Substitutions in an antibody Fv against a Shinella DUF6894 family protein

The starting design is an antibody Fv modelled against a DUF6894 family protein from Shinella, possibly a single domain of it. All structures and binding effects described here come from computation, and none has been measured in a laboratory.

Target: MEHGTFARFAGPHRTQQAIEAPMTHYFFHIRSRSERIEDLEGGDFDTVNAAIAEARLAAREILADDLRKGQMDEARLFEIVDSGGRVVACLPFSDVLT

Starting design: VH: EVQLVESGGGLVQPGGSLRLSCAASGFTLRNHFIHWVRQAPGKGLEWVAYIMALIDETSYADSVKGRFTISADTSKNTAYLQMNSLRAEDTAVYYCARLNVIPIAGSNDEYWGQGTLVTVSS VL: DIQMTQSPSSLSASVGDRVTITCRASQSIDDALAWYQQKPGKAPKLLIYSADTLESGVPSRFSGSGSGTDFTLTISSLQPEDFATYYCQQYYSYPLTFGQGTKVEIK

Folding the sequences together gives this model.
């Protein structure tokens, strides 16, 4: 069974066996007008800014894959959510092209 | 610099309509949550509505649901609040704002307009 | 909806005083709480978000504390420009809701 959309396009999740620098788990849901595509796997990052950077790269890969299929749908965003269910950031796909 | 400028306020009779505008500059309105917040004279603040134009998402306070419609024209970088079936209790200064409640990735500072007064009176 | 209750509704204070304003949420909002300052004829100005994080450019005499349901705004040494109305606001869930306000007046 394939992983969710974020995991398919994201690079390796950063894992660090550091006793003094715990990682935080984030989920990367995709929202559009009509649907919400859930990331059931998520990934570990040491900061929300690192999670945002990976989401930016993943969004670019998703748009590139869309183009190869004759599509282009930039009217989506990543909803970045912590393990408690709190939305900590949103990343519009339209922001990743520039 | 980021700015939000409201316009379209004025005096209107009960049952009437007004359209407020919120012209944004210094950022792409389509990529942000844009809110309307109102304040009746001498009273506190009441959230009214938001729009996230990128995904065409809107939400309304119960007090205005069915009477007010928030929209955006992204080519003009402007949000609108269409207010129908106005009542005396809708009398307020109406602010548009880019709130920091759901941060857009990177810096997401908060900005408010100067407000526009709507008076609903016979 | 989440109701926000501020206390006191008004207070009188002198320059240099320590001022404390409290805000209670009707249910847990974790740390999703903001404090605003508003002067007559002006838009609200964000002071604090996430219960205790100072907005850029806000003087360090302002501080916030609390989580869950009970929150406090403190002004450590009141200045002449701090006479205003203060609002708490939750952003845990929609609708966003504000406290009724606390008017800080010159004594």
């Amino acid at each position: 069974m394939e992983h969710g959309t974020f995991a398919r396009f994201a690079g390796p999740h950063r894992t660090q066996q550091a006793i003094e620098a715990p990682m935080t788990h984030y989920f990367f849901h995709i929202r559009s007008r009509s649907e919400r595509i859930e990331d059931l796997e998520g990934g570990d990052f040491d900061t929300v800014n690192a999670a945002i950077a990976e989401a930016r790269l993943a969004a670019r890969e998703i748009l590139a894959d869309d183009l190869r299929k004759g599509q282009m749908d930039e009217a989506r965003l990543f909803e970045i959510v912590d393990s408690g269910g709190r939305v900590v950031a949103c990343l519009p796909f339209s922001d990743v092209l520039t | 610099e980021v700015q939000l400028v409201e316009s379209g306020g004025g005096l209107v009779q009960p049952g009437g309509s007004l359209r407020l505008s919120c012209a944004a500059s210094g950022f792409t309105l389509r990529n942000h949550f844009i809110h309307w917040v109102r304040q009746a004279p001498g009273k506190g603040l009441e959230w009214v509505a938001y729009i996230m134009a990128l995904i065409d998402e809107t939400s309304y306070a119960d007090s205005v649901k069915g009477r007010f419609t928030i929209s955006a024209d992204t080519s003009k970088n402007t949000a609108y609040l269409q207010m129908n079936s106005l009542r005396a209790e809708d009398t307020a200064v109406y602010y548009c704002a880019r709130l920091n409640v759901i941060p857009i990735a990177g810096s997401n500072d908060e900005y408010w307009g100067q407000g526009t007064l709507v008076t609903v009176s016979s | 909806d989440i109701q926000m209750t501020q206390s006191p509704s008004s207070l009188s204070a002198s320059v240099g005083d320590r001022v404390t304003i409290t805000c209670r949420a009707s249910q847990s909002i974790d740390d999703a709480l903001a404090w605003y300052q508003q002067k007559p004829g002006k838009a609200p100005k964000l002071l604090i978000y996430s219960a205790d994080t100072l907005e850029s450019g806000v003087p360090s005499r302002f501080s916030g504390s609390g989580s869950g349901t009970d929150f406090t705004l403190t002004i450590s040494s009141l200045q002449p420009e701090d006479f205003a109305t203060y609002y708490c606001q939750q952003y845990y869930s929609y609708p966003l809701t504000f406290g009724q306000g606390t008017k800080v007046e010159i004594k």

Numbering runs sequentially along each chain. Binder residues are labelled VH or VL.

CDR-H3 lies along the target's Val88 to Pro92 strand, with VH Pro103 and VH Ala105 hydrogen bonded to Cys90, backbone to backbone. CDR-H2 rests against target Ala75, Leu77 and Pro92 and forms salt bridges with Arg31 and Arg33. In CDR-H1, VH Arg30 pairs with target Glu74, and VH Asn31 hydrogen bonds to target Ser94 and Asp95. VL Asp31 adds a salt bridge to target Arg86. Each trial is compared with the baseline, the best design up to that point.

1. VH Ala105Tyr enlarges a residue that touches target Ile52 and Leu91 and pairs with the Cys90 backbone. The substitution is expected to reduce affinity sharply. The tyrosine keeps Leu91 and hydrogen bonds to target Arg56, but gives up Ile52 and the backbone bond. Its ring probably prevents the loop from lying close to the strand.

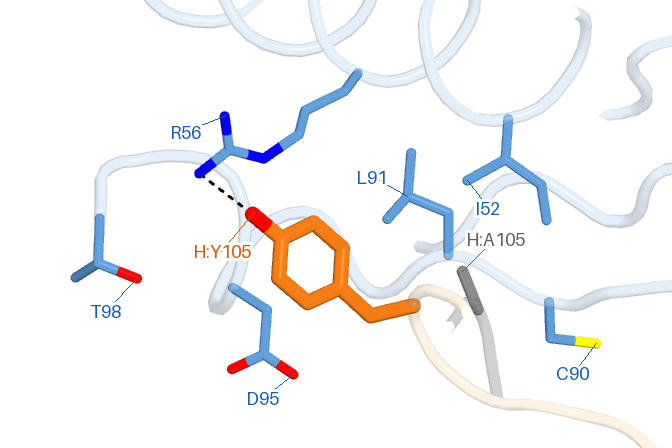
VH Ala105Tyr near target Ile52, Arg56, Cys90 and Leu91, with the old side chain gray, the new one orange and target residues blue. Only one of the repeated predictions is pictured each time, with dashes for its possible hydrogen bonds; some don't hold up in repeat predictions, and the text doesn't count them.

2. VH Leu54Tyr replaces a leucine that rests on target Ala75 and Pro92. A large reduction in affinity is expected. The tyrosine retains both neighbours, reaches target Arg76 and hydrogen bonds to the Ser94 backbone, while VH Arg30 loses its salt bridge. More contacts need not mean a better fit, and the ring may be too large here.

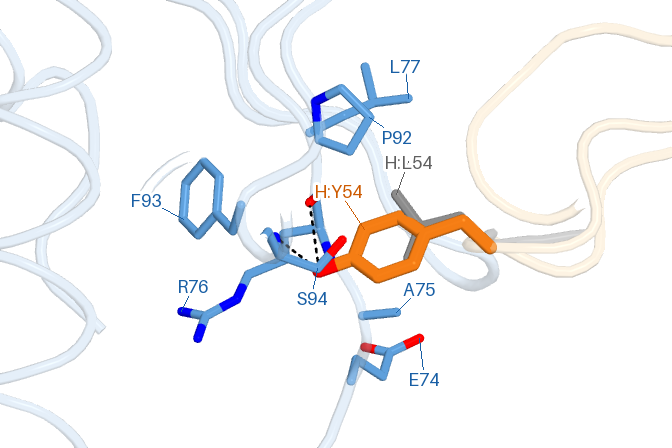
VH Leu54Tyr with target Ala75, Arg76, Pro92 and Ser94.

3. VH Leu54Ile swaps the same leucine, against target Ala75 and Pro92, for its isomer. Predicted affinity is essentially unchanged. Isoleucine keeps both contacts, suggesting that an aliphatic side chain of this size suffices. The VH Arg30 salt bridge disappears here too, so it seems to matter little.

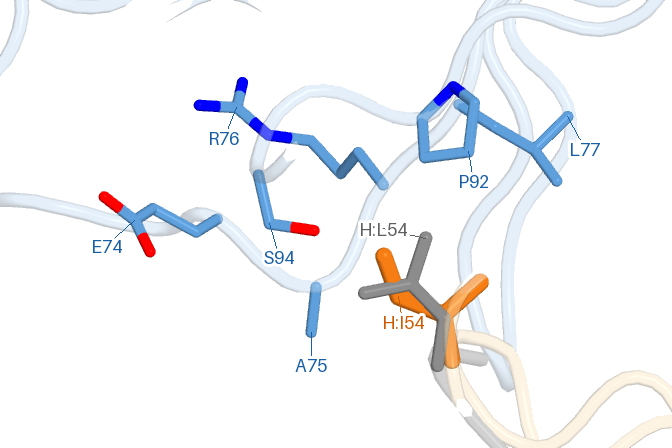
VH Leu54Ile with target Ala75 and Pro92.

4. VH Ile55Gln puts an amide where isoleucine nestles among target Arg31, Ser32, Arg76 and Leu77. This is expected to reduce affinity greatly. The variant cannot be placed reliably on the target, so its contacts are unknown. The isoleucine plausibly anchors CDR-H2 against the leucine and the nonpolar stems of the arginines.

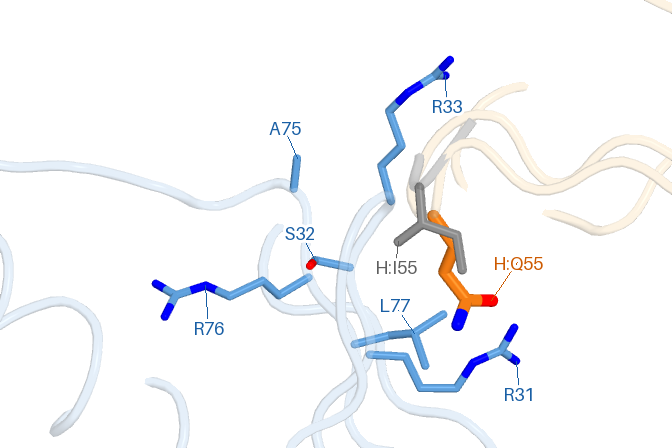
VH Ile55Gln overlaid on the baseline pose, with target Arg31, Ser32, Arg76 and Leu77.

5. VH Ile104Val trims a side chain lying on target Pro92. Affinity is expected to stay about level. Valine still reaches the proline, so the extra carbon appears dispensable. The VH Arg30 salt bridge again drops out, and the baseline keeps isoleucine.

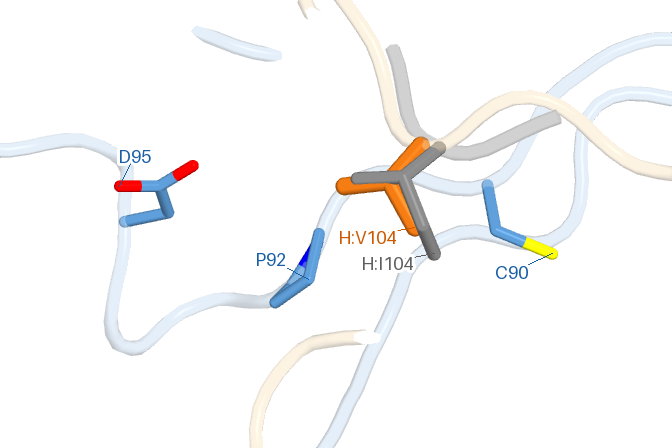
VH Ile104Val with target Cys90, Pro92 and Asp95.

6. VH Ala105Gly removes the methyl group that meets target Ile52 and Leu91, and VH Ser107Asn alters a residue with no lasting target contact. The pair makes no appreciable difference to predicted affinity. Glycine preserves the Cys90 backbone bond, and the asparagine remains unengaged. VH Ile102 gains target Val87 and Ala89, while the VH Arg30 salt bridge is lost. The backbone bond probably matters more than the methyl.

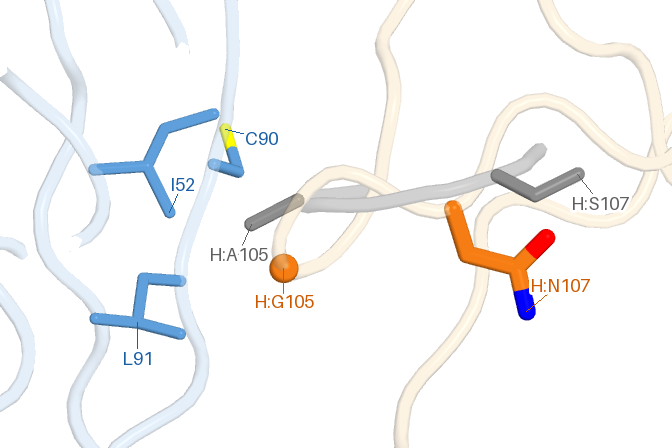
VH Ala105Gly and Ser107Asn, with target Ile52, Cys90 and Leu91.

7. VH Leu54Pro puts a proline at the position touching target Ala75 and Pro92. Affinity is expected to fall steeply. Only the Pro92 contact remains, the Fv shifts, VH Asp56 stops leaning on target Arg33, and the VH Arg30 salt bridge breaks. Proline's short reach and constrained backbone likely disturb CDR-H2.

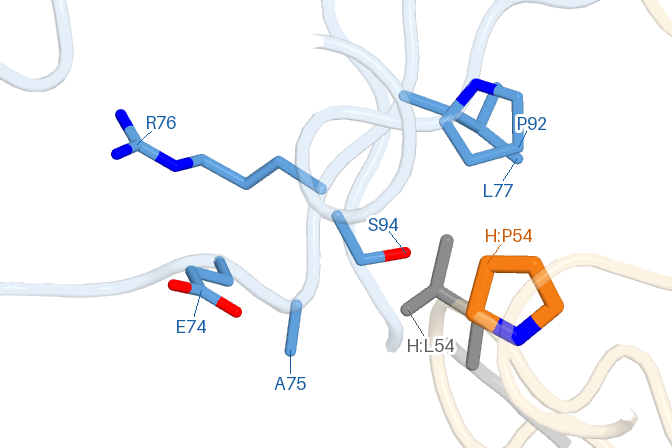
VH Leu54Pro with target Ala75, Leu77 and Pro92.

8. VH Ala105Leu comes with VH Gly106Asn. The alanine contacts target Ile52, Leu91 and the Cys90 backbone, while the glycine only grazes Ile52. Together they are expected to reduce affinity. Leucine touches Cys90 and Leu91 but lacks the backbone bond, asparagine finds no stable partner, and VH Met52 picks up target Pro92. The result echoes the bulky tyrosine of trial 1, although either substitution could be responsible.

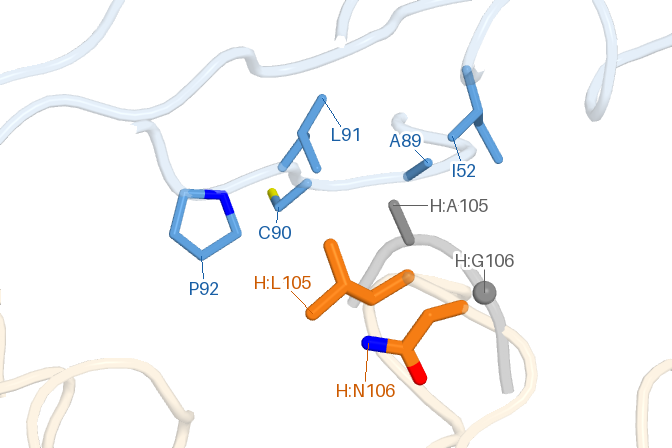
VH Ala105Leu and Gly106Asn, with target Ile52, Cys90 and Leu91.

9. VL Ser50Val changes a CDR-L2 residue that has no persistent contact with the target. No real change in affinity is expected. The valine merely brushes target Arg86, probably too lightly to count, and is not retained.

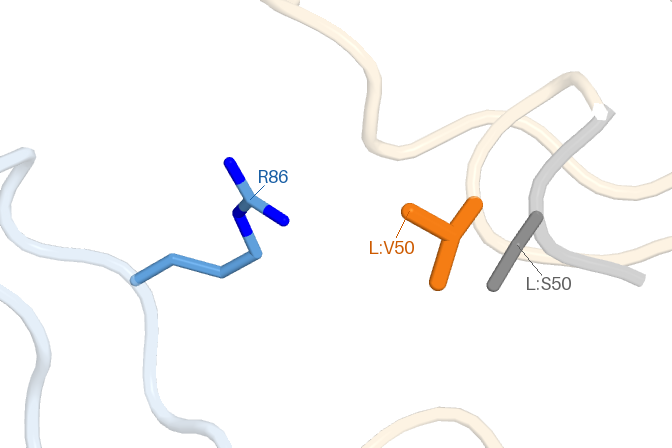
VL Ser50Val with target Arg86.

10. VH Glu57Asp shortens the acid paired with target Arg31, and VH Pro103Ile replaces a proline that touches target Val88 and bonds to the Cys90 backbone. The combination is expected to enhance affinity and becomes the baseline. Aspartate keeps the salt bridge. Isoleucine meets target Ile52 and Ala89 and adds a backbone bond with Val88, plausibly through the amide hydrogen that proline lacks. VH Ile102 gains target Val87 and Ala89, while VH Ala105 leaves Ile52 and Leu91. Closer strand pairing is a likely explanation, but neither substitution is tested alone.

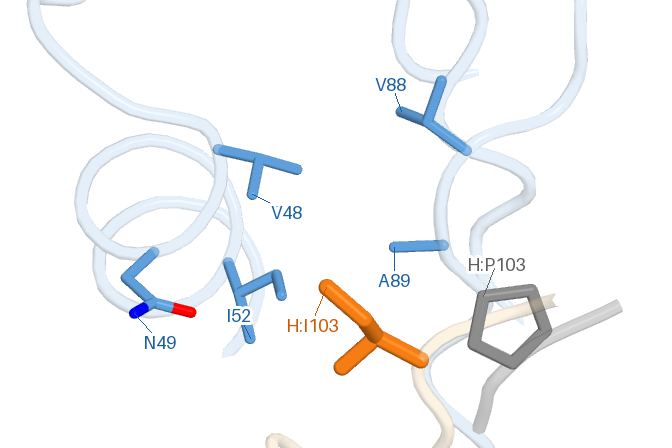
VH Pro103Ile with target Val48, Ile52, Val88 and Ala89.

11. VH Asn31Arg replaces a residue now touching target Pro92 and hydrogen bonded to Ser94, while VH Asp57Tyr replaces the partner of target Arg31. The pair is expected to reduce affinity severely. No dependable pose emerges. Crowding near Pro92 or removal of the charge facing Arg31 could each contribute.

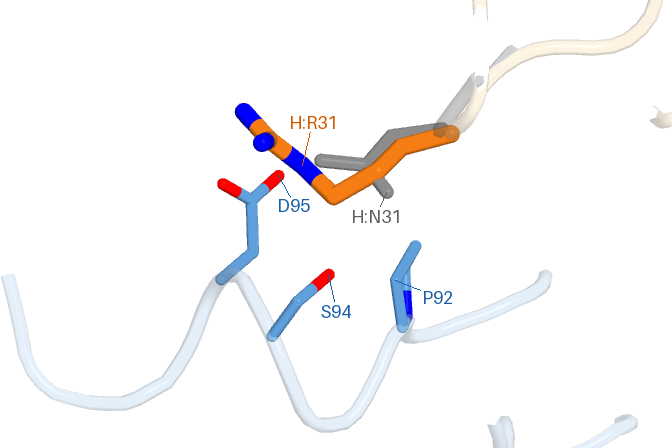
VH Asn31Arg overlaid on the baseline pose, with target Pro92, Ser94 and Asp95.

12. VH Asp56Pro removes an acid that lies against target Arg33 and forms a salt bridge with it, and VL Tyr92Arg replaces a ring in glancing contact with target Arg86. Lower affinity is expected. Proline hardly reaches Arg33, though VH Ile55 gains a backbone bond to it. The new arginine lies against Arg86 and hydrogen bonds to the target Gly84 backbone. The lost salt bridge and the adjacent positive charges are both plausible causes.

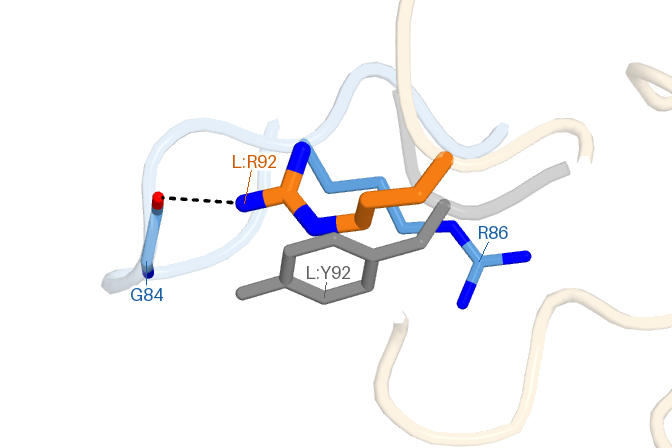
VL Tyr92Arg with target Gly84 and Arg86.

13. VH Ala105Ser adds a hydroxyl to a residue whose remaining contact is the backbone bond with target Cys90. This is expected to enhance affinity, and the serine joins the baseline. It keeps that bond and both touches and hydrogen bonds to target Asp95. VH Asn31 also bonds to Asp95, while the VH Arg30 salt bridge goes. Serine seems small enough to preserve strand pairing while reaching a polar partner.

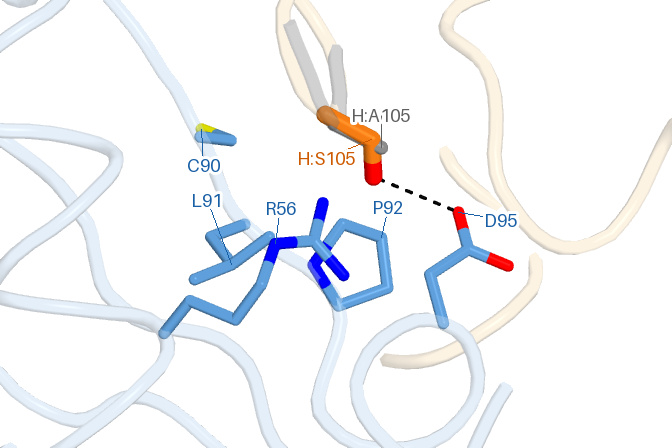
VH Ala105Ser with target Cys90, Leu91 and Asp95.

14. VH Arg30Phe changes a residue that now only skims target Ala75 and Ser94, and VH Ser105Gly strips away the side chain bonded to target Asp95. Predicted affinity drops markedly. The Fv moves, leaving phenylalanine just within reach of target Arg33. The Cys90 backbone bond survives and VH Ile104 gains Cys90, but the Asp95 hydrogen bonds vanish and VH Ile103 loses a contact with target Val48. Since glycine is tolerated in trial 6, the phenylalanine may share responsibility with the missing hydroxyl.

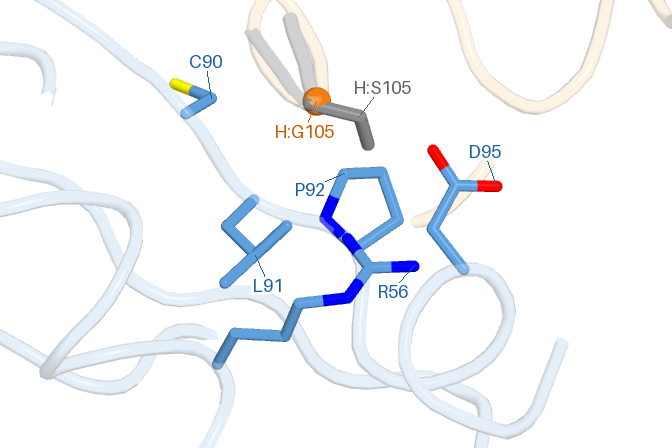
VH Ser105Gly with target Cys90 and Asp95.

15. VL Tyr92Gln replaces a ring that in this baseline rests on target Arg86. An enhancement in affinity is expected, and the substitution is carried forward. Glutamine stays against Arg86 and adds a hydrogen bond, while VH Ile104 gains target Cys90. A neutral amide can accept a bond from the guanidinium group, probably suiting it better than the like charge introduced in trial 12.

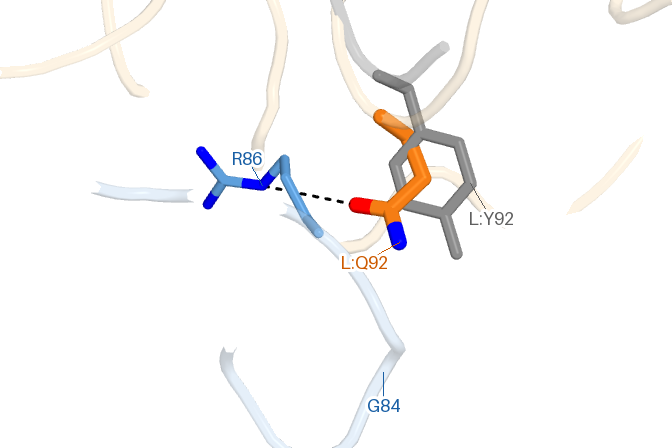
VL Tyr92Gln with target Gly84 and Arg86.

16. VH Ala53Val enlarges a residue that makes a backbone hydrogen bond with target Arg33, and VH Ile102Tyr replaces a side chain seated on target Val87 and Ala89. Together they are expected to reduce affinity substantially. Valine holds no regular contact, and tyrosine keeps only Val87. Added bulk may spoil the fit at either site, but the effects cannot be separated.

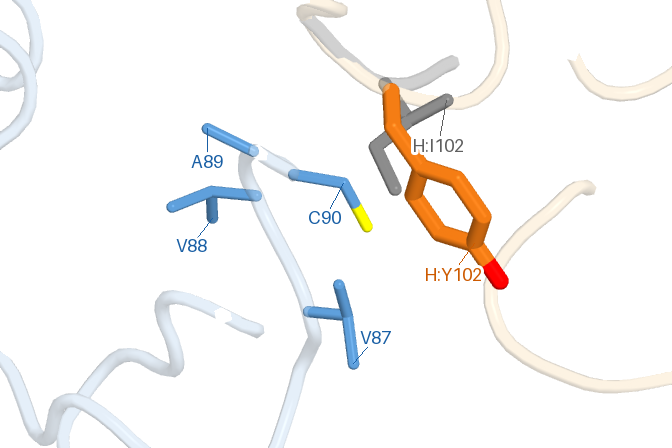
VH Ile102Tyr with target Val87, Val88, Ala89 and Cys90.

17. VH Leu29Ile alters a CDR-H1 residue with no sustained target contact. Affinity is expected to remain much the same. Isoleucine also stays clear of the target, as fits a conservative change away from the interface, and the baseline stands.

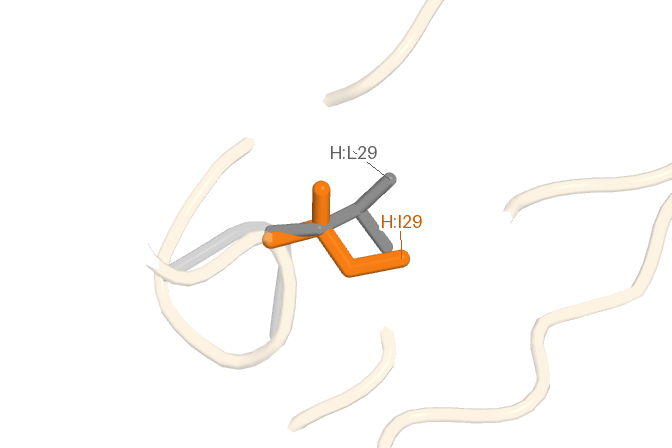
VH Leu29Ile, with no target residue close enough to be drawn.

18. VH Ile103Trp enlarges the residue that sits against target Val48, Ile52 and Ala89 and pairs with the backbone of Val88 and Cys90. A major reduction in affinity is expected. Tryptophan keeps all of these partners, so the contacts do not explain the result. The indole may fit with strain.

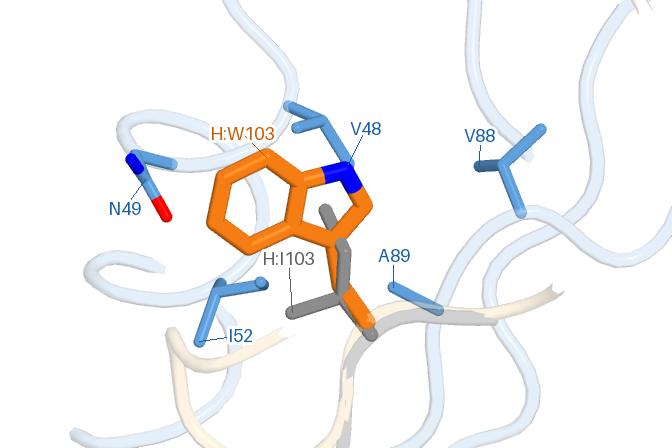
VH Ile103Trp with target Val48, Ile52, Val88 and Ala89.

The best design overall comes from trial 15 and carries VH Glu57Asp, Pro103Ile and Ala105Ser with VL Tyr92Gln. Its interface is modelled with confidence, and its predicted affinity is far above that of the starting design.

Final design: VH: EVQLVESGGGLVQPGGSLRLSCAASGFTLRNHFIHWVRQAPGKGLEWVAYIMALIDDTSYADSVKGRFTISADTSKNTAYLQMNSLRAEDTAVYYCARLNVIIISGSNDEYWGQGTLVTVSS VL: DIQMTQSPSSLSASVGDRVTITCRASQSIDDALAWYQQKPGKAPKLLIYSADTLESGVPSRFSGSGSGTDFTLTISSLQPEDFATYYCQQYQSYPLTFGQGTKVEIK

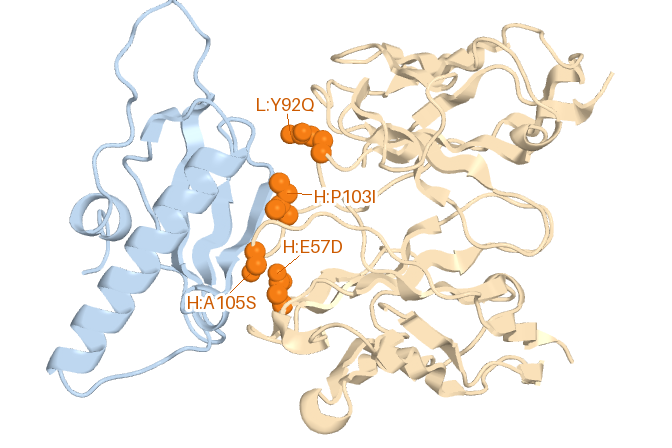
The whole final complex, with the target pale blue, the binder pale orange and the side chains that differ from the start as orange spheres.

Against this target, the predictions favor a CDR-H3 that pairs closely with the backbone of Val88 and Cys90. Moderately sized aliphatic residues suit it: isoleucine at VH 102 and 103, and isoleucine or valine at VH 104. VH 105 does best with a small side chain, especially a serine that reaches target Asp95 alongside VH Asn31. In CDR-H2, the predictions favor leucine or isoleucine at VH 54 and isoleucine at VH 55, covering target Ala75, Leu77 and Pro92.

The target's arginines are best met by acids or a neutral acceptor: VH Asp56 for Arg33, VH Asp57 for Arg31, and VL Asp31 and Gln92 for Arg86. The evidence for the individual acids is indirect, and the salt bridge to target Glu74 appears dispensable. The predictions disfavor large aromatic rings at VH 54, 103 and 105, proline at VH 54 and glutamine at VH 55. Paired substitutions also suggest caution with bulk at VH 31, 53 and 102, an aromatic ring at VH 30, removal of either CDR-H2 acid, and positive charge beside target Arg86.